Binder mutations against an Smr domain-containing protein

The target is an Smr domain-containing protein from Alphaproteobacteria.

Target sequence: MDDVELKRLVGYDDRAEYELDLRGLSLHHATESVKRMVERSRFRAPRSVIVRLDPAGPDSGETLFLPIGRLLLAFRRKRVLGKLSPLPPHAGCGYYLVTRGKDR

Starting binder: GLAEIRELRRQAREALRNAISVFKKAGALEADIERRRAARPEGDEEEAAIIDMLEGQYDRLYMETFQYMFKGGLLMLFARQAEEEWRRAQ

Predicted complex (target, then binder):
Amino acid sequence: MDDVELKRLVGYDDRAEYELDLRGLSLHHATESVKRMVERSRFRAPRSVIVRLDPAGPDSGETLFLPIGRLLLAFRRKRVLGKLSPLPPHAGCGYYLVTRGKDR
Amino acid sequence: GLAEIRELRRQAREALRNAISVFKKAGALEADIERRRAARPEGDEEEAAIIDMLEGQYDRLYMETFQYMFKGGLLMLFARQAEEEWRRAQ
């Protein structure tokens, strides 16, 4: 299975309307940034978003990937996010999502 | 060596395959949950409990997808590092 097939199956698009860059942030600051993005999305039309995270390094243990994934899933369960999928590995570490916007 | 590089790549592909498989299961479960919500009569406590149980399973499938995707990405990183070291030794 190659990256093209993975992108098709998870619905990832290389282009998004907005990029939320969380690289270099602590978990606390990354969490607050996601919360602010979600809260502001309530007053906007739906947007596609790429969330970027630092990848695992040779010496690093856990990254923010799983904690941020859990946070985004919680927002999706609250129906403030529509689509949510992880980026394929060649696209970097992160998530693709679509906000529901003010039409919720 | 090359055998180790090949094995890491095989494991990475397997992890990504598993991520896709679980993600498809999560999508099917979401569709079932939505059908149940649309059909649920108000006050049907048994159906509400079933839906809540399915939501829990849905969350677990999504987290499992994330875990497999992370594992696949990490294995790909290790394979690239092993290949770079092998090439430097040639």

All structures here are computer models, and every binding outcome is predicted from them rather than measured.

The first variant combines F23L and M76L, and predicted binding is about the same. In the binder's first helix, F23 touches target V10 and S85, while the smaller leucine keeps only V10. In its second helix, position 76 loses steady contact with target P89. These contacts seem dispensable, and the starting binder remains the current lead.

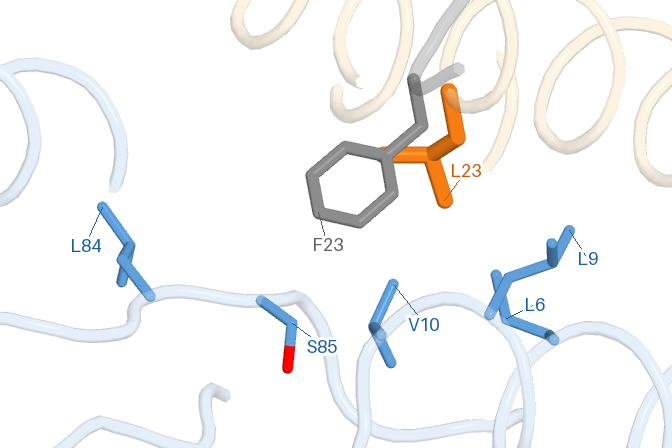
F23L, with the old side chain in gray, the new one in orange, and target residues including V10 and S85 in blue. Throughout, dashed lines are the polar contacts of just the one model drawn; only those that persist from model to model count as bonds in the text.

L16M with Q81K ranks level with the current lead and is set aside. Methionine keeps the contact with target P89 and also reaches M1, while lysine only grazes target P58, where glutamine rests.

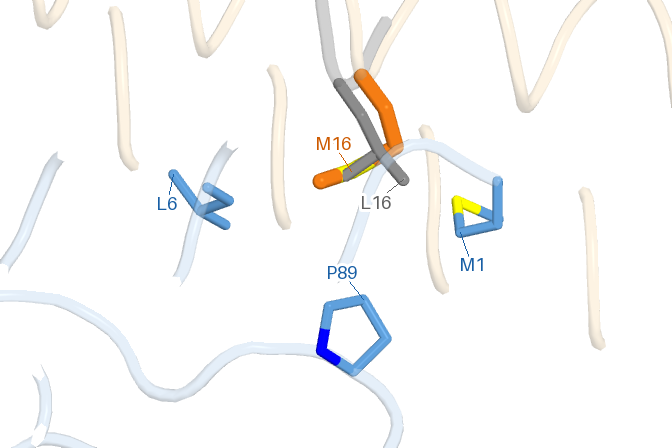
L16M beside target M1, L6 and P89.

Q67E leaves predicted affinity essentially unchanged and is not kept. Glutamate is close to glutamine in shape and lies against the same target residue, L66, apparently with little consequence from its charge.

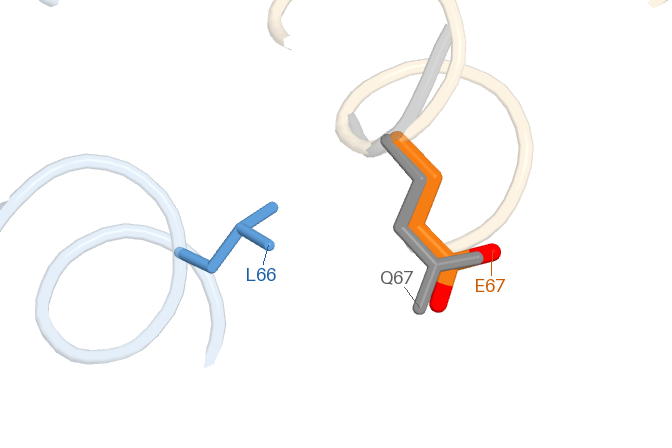
Q67E next to target L66.

With L77A, predicted binding is far stronger. Both leucine and alanine meet target G57, in a loop, but with alanine the binder's second helix gains contacts nearby: F70 with target L66, L74 with target A56, and F78 with target P58. Some contacts with target M1 and P89 disappear. Glycine offers only backbone to lean on, so a small side chain opposite it probably lets the helix settle against the loop. This variant becomes the current lead.

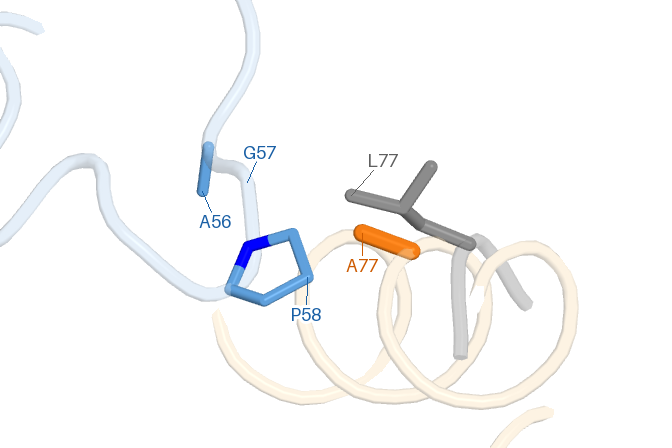
L77A facing target A56, G57 and P58.

Adding I20M makes no real difference to the ranking. Isoleucine touches L6 and L9 in the target's N-terminal helix, and the longer methionine also reaches M1 and E5. Binder M69 loses target L6, which may offset that gain. The current lead keeps I20.

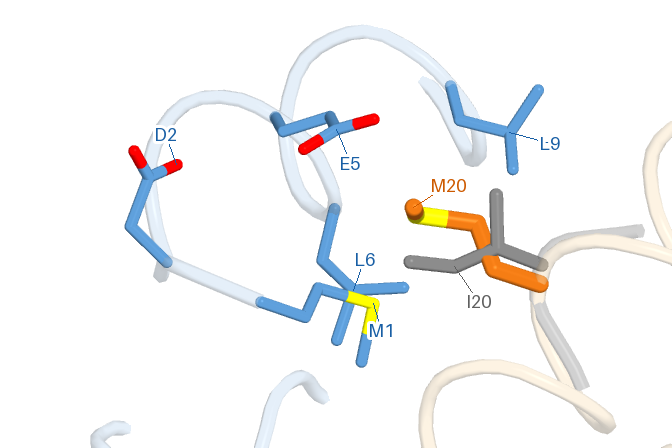
I20M among target M1, E5, L6 and L9.

The D52E and F70Y variant is predicted to bind about as well as the current lead, which stays. Both mutations are conservative: glutamate preserves the salt bridge to target R77, and the tyrosine ring meets target A56, T63, F65 and L66, as phenylalanine does.

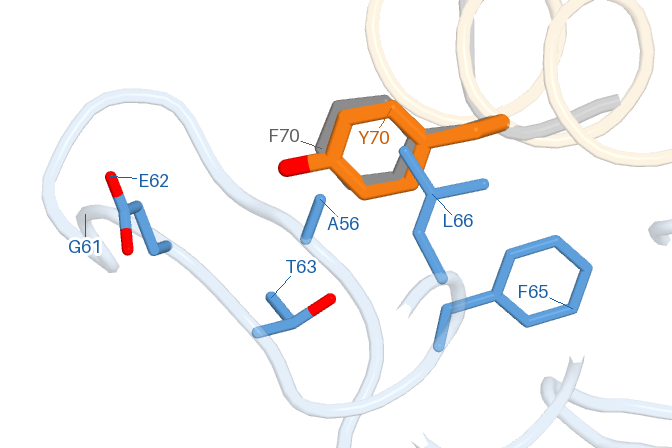
F70Y with target A56, T63, F65 and L66.

Q67E, now on the L77A background, again has little effect on predicted affinity. Here glutamine only brushes target L66 and glutamate makes fuller contact, but that is not enough to displace the current lead.

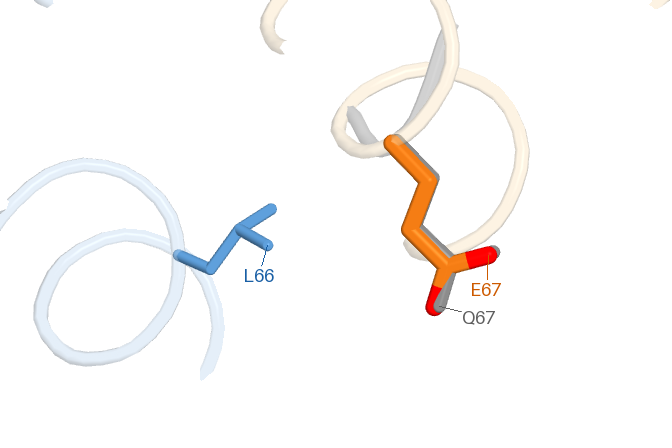
Q67E and target L66.

L74D together with A77Y is strongly disfavored by the calculation. Leucine 74 sits against target A56, which aspartate hardly reaches. Tyrosine spreads over target A56, G57 and P58, while binder I20, F70 and Q81 lose target L6, A56 and P58, respectively. The large ring may prop the helix away from the loop, and a carboxylate is a poor partner for alanine's methyl group. Either mutation could be responsible, and both are dropped.

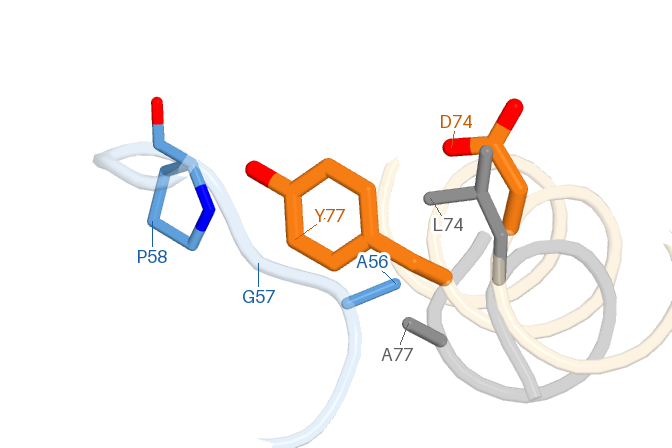
L74D and A77Y opposite target A56, G57 and P58.

Pairing I20T with F66Q gives much the same predicted binding, so neither is kept. Threonine gives up target L6 and L9 and only skims M1, D2 and E5. Binder F66 lies against target G69, L84, P86 and Y95, whereas glutamine stays against G69 and hydrogen bonds to its backbone and to Y95. These polar bonds may make up for the lost nonpolar contact.

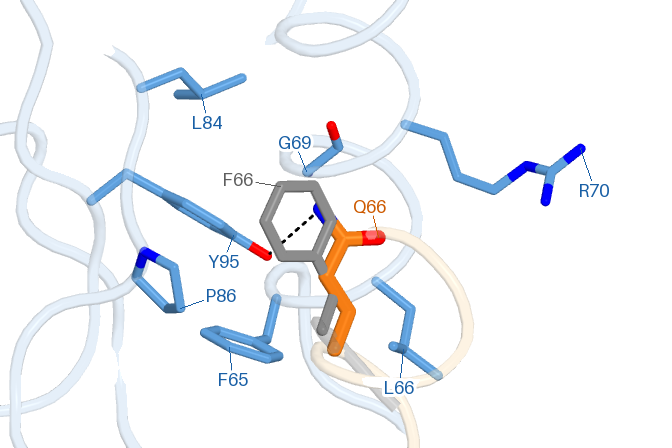
F66Q surrounded by target G69, L84, P86 and Y95.

D52W plus F78M ranks alongside the current lead without replacing it. Tryptophan loses the salt bridge to target R77 and finds no steady partner, while methionine takes over the contact with target P58. Binder D59 gains contact with target R77, which may help explain why the D52 salt bridge seems expendable.

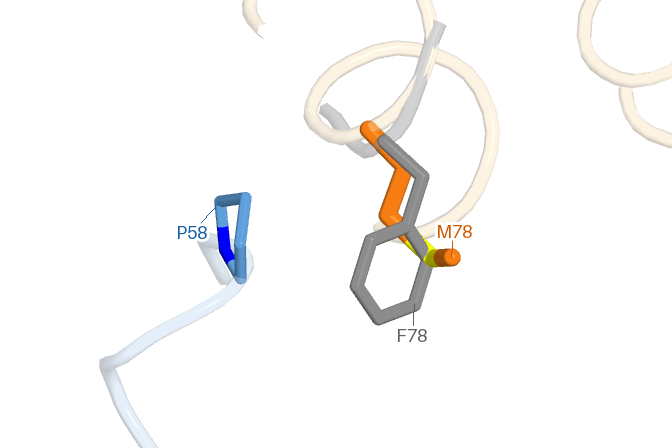
F78M beside target P58.

For K24I with F78M, predicted affinity hardly moves, and the current lead stands. Isoleucine meets target L9 as lysine does, plausibly because both offer a hydrocarbon surface. Methionine has only a glancing contact with target P58 this time.

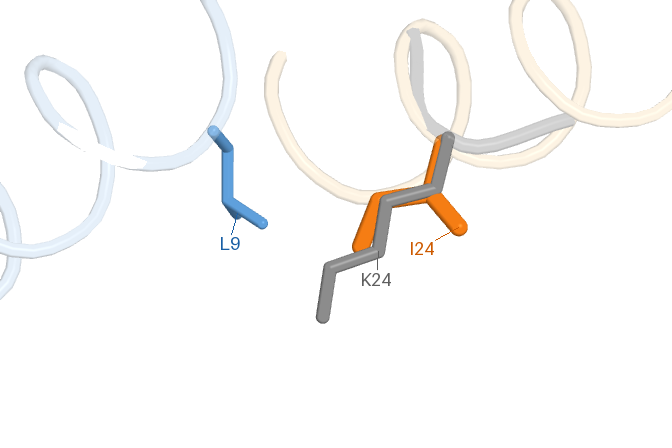
K24I next to target L9.

D52E alone is neither favored nor disfavored by the calculation. The longer acid still pairs with target R77, so the extra reach seems to add nothing, and D52 stays.

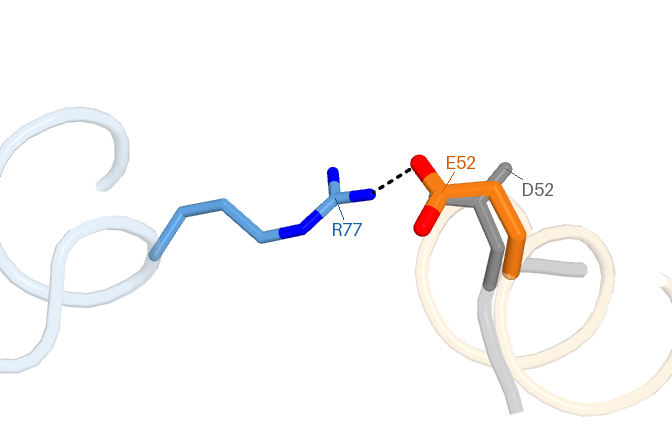
D52E with target R77.

The variant carrying L74F and A77Q is predicted to bind far worse and is discarded. Phenylalanine retains leucine's contact with target A56, but glutamine loses target G57 and scarcely reaches A56. This fits a need for a small residue at binder position 77, although the bulkier ring at 74 could also contribute.

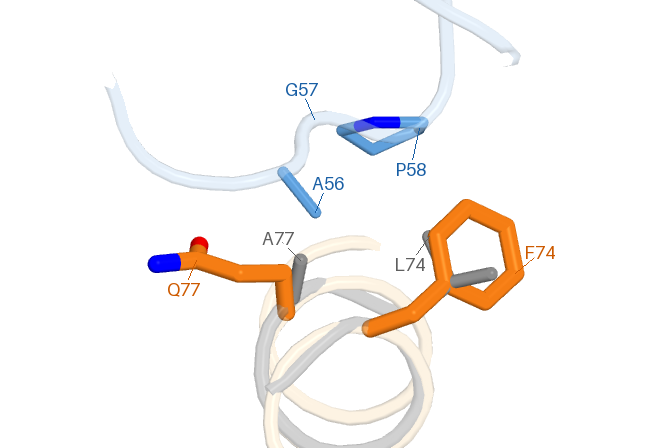
L74F and A77Q near target A56, G57 and P58.

Y62P ranks far lower than the current lead. Tyrosine lies against target L73 and L84 and hydrogen bonds to the backbone of L84, in a strand. Proline loses that bond and sits against target L66, G69, R70 and L73 as the whole binder shifts. In the first helix, I20, F23 and K24 lose target L6, V10 and L9, respectively, and other pairings form. Proline lacks the backbone NH that a helix uses, so distortion probably adds to the loss of tyrosine's contacts. Y62 is retained.

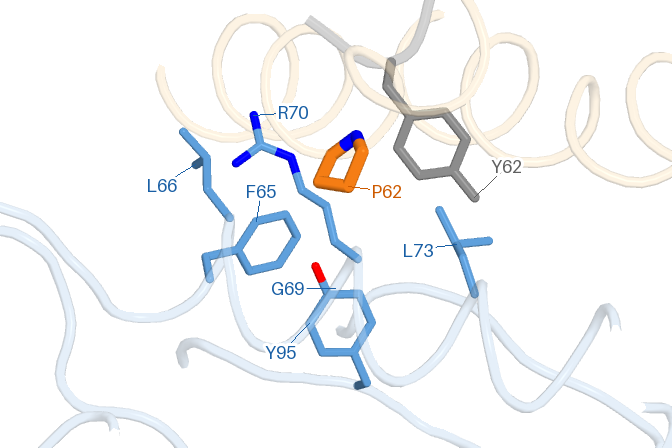
Y62P, with the old binder overlaid on the new pose, near target L66, G69, R70 and L73.

Predicted binding is weaker with F70I. Isoleucine holds on to target F65 and L66 but loses the loop residues A56 and T63, and binder F66 trades target L84 for F65. Since tyrosine keeps all of phenylalanine's partners, an aromatic ring seems to span this site better than a short, branched chain. F70 stays.

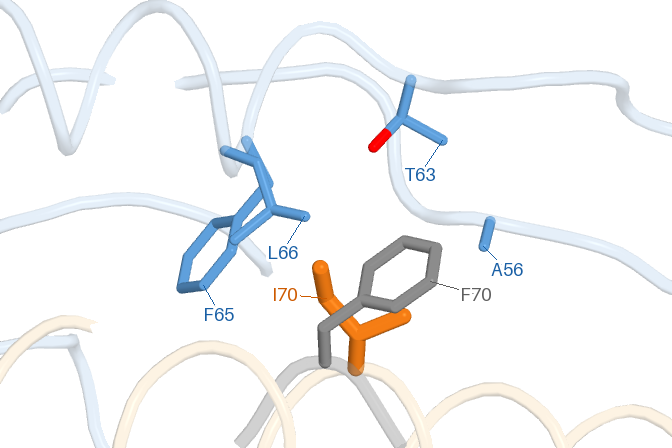
F70I amid target A56, T63, F65 and L66.

G72H combined with F78R gives higher predicted affinity, and both are carried forward. Glycine has no steady target contact, while histidine reaches target P89 and may also steady the helix. Arginine keeps phenylalanine's contact with target P58 and adds a hydrogen bond to its backbone. Binder Q67 and L74 also gain contact with target L66 and P58, respectively. Neither mutation is tested alone, so the credit belongs to the pair.

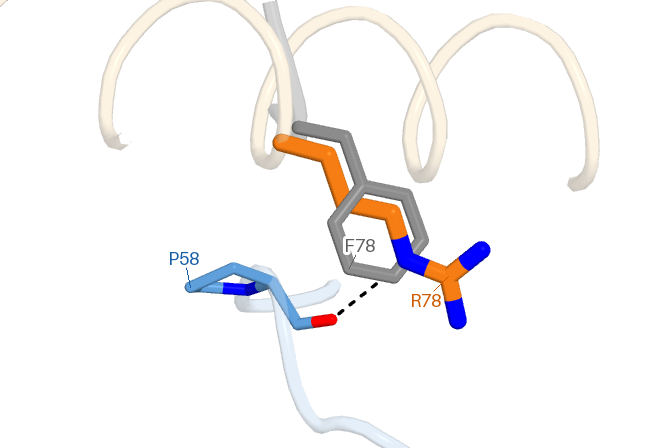
F78R alongside target P58.

The best design overall carries G72H, L77A and F78R, and is predicted to bind far better than the starting binder, with a confidently modeled interface.

Final binder: GLAEIRELRRQAREALRNAISVFKKAGALEADIERRRAARPEGDEEEAAIIDMLEGQYDRLYMETFQYMFKHGLLMARARQAEEEWRRAQ

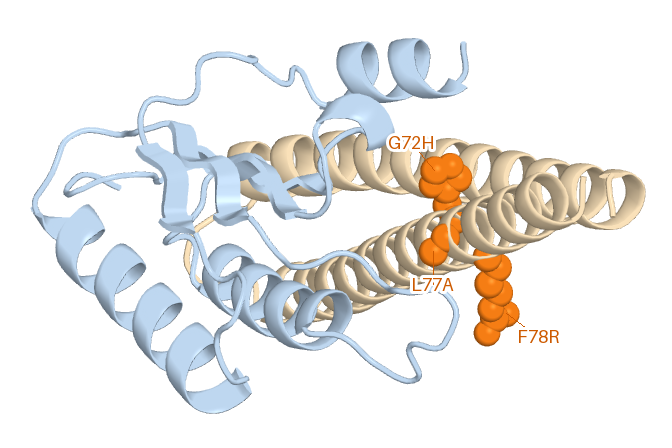
The final complex, with the target in pale blue, the binder in pale orange, and side chains that differ from the start as orange spheres.

The predictions favor a binder whose second helix carries most of the interface. The clearest preference is for a small side chain at binder position 77, opposite target G57, with L74 beside it against the same loop. They also favor keeping tyrosine at 62 to bond with the backbone of target L84, and an aromatic ring at 70 to reach from target F65 and L66 to A56 and T63. Histidine at 72 and arginine at 78 are favored together, facing target P89 and P58.

Binder positions 16, 20, 23, 24, 52, 67, 76 and 81 tolerate the substitutions tried, and 66 appears to accept either phenylalanine or a hydrogen-bonding glutamine. The calculations argue against proline at 62, isoleucine at 70, and larger residues at 77, whether leucine alone or tyrosine or glutamine combined with a change at 74.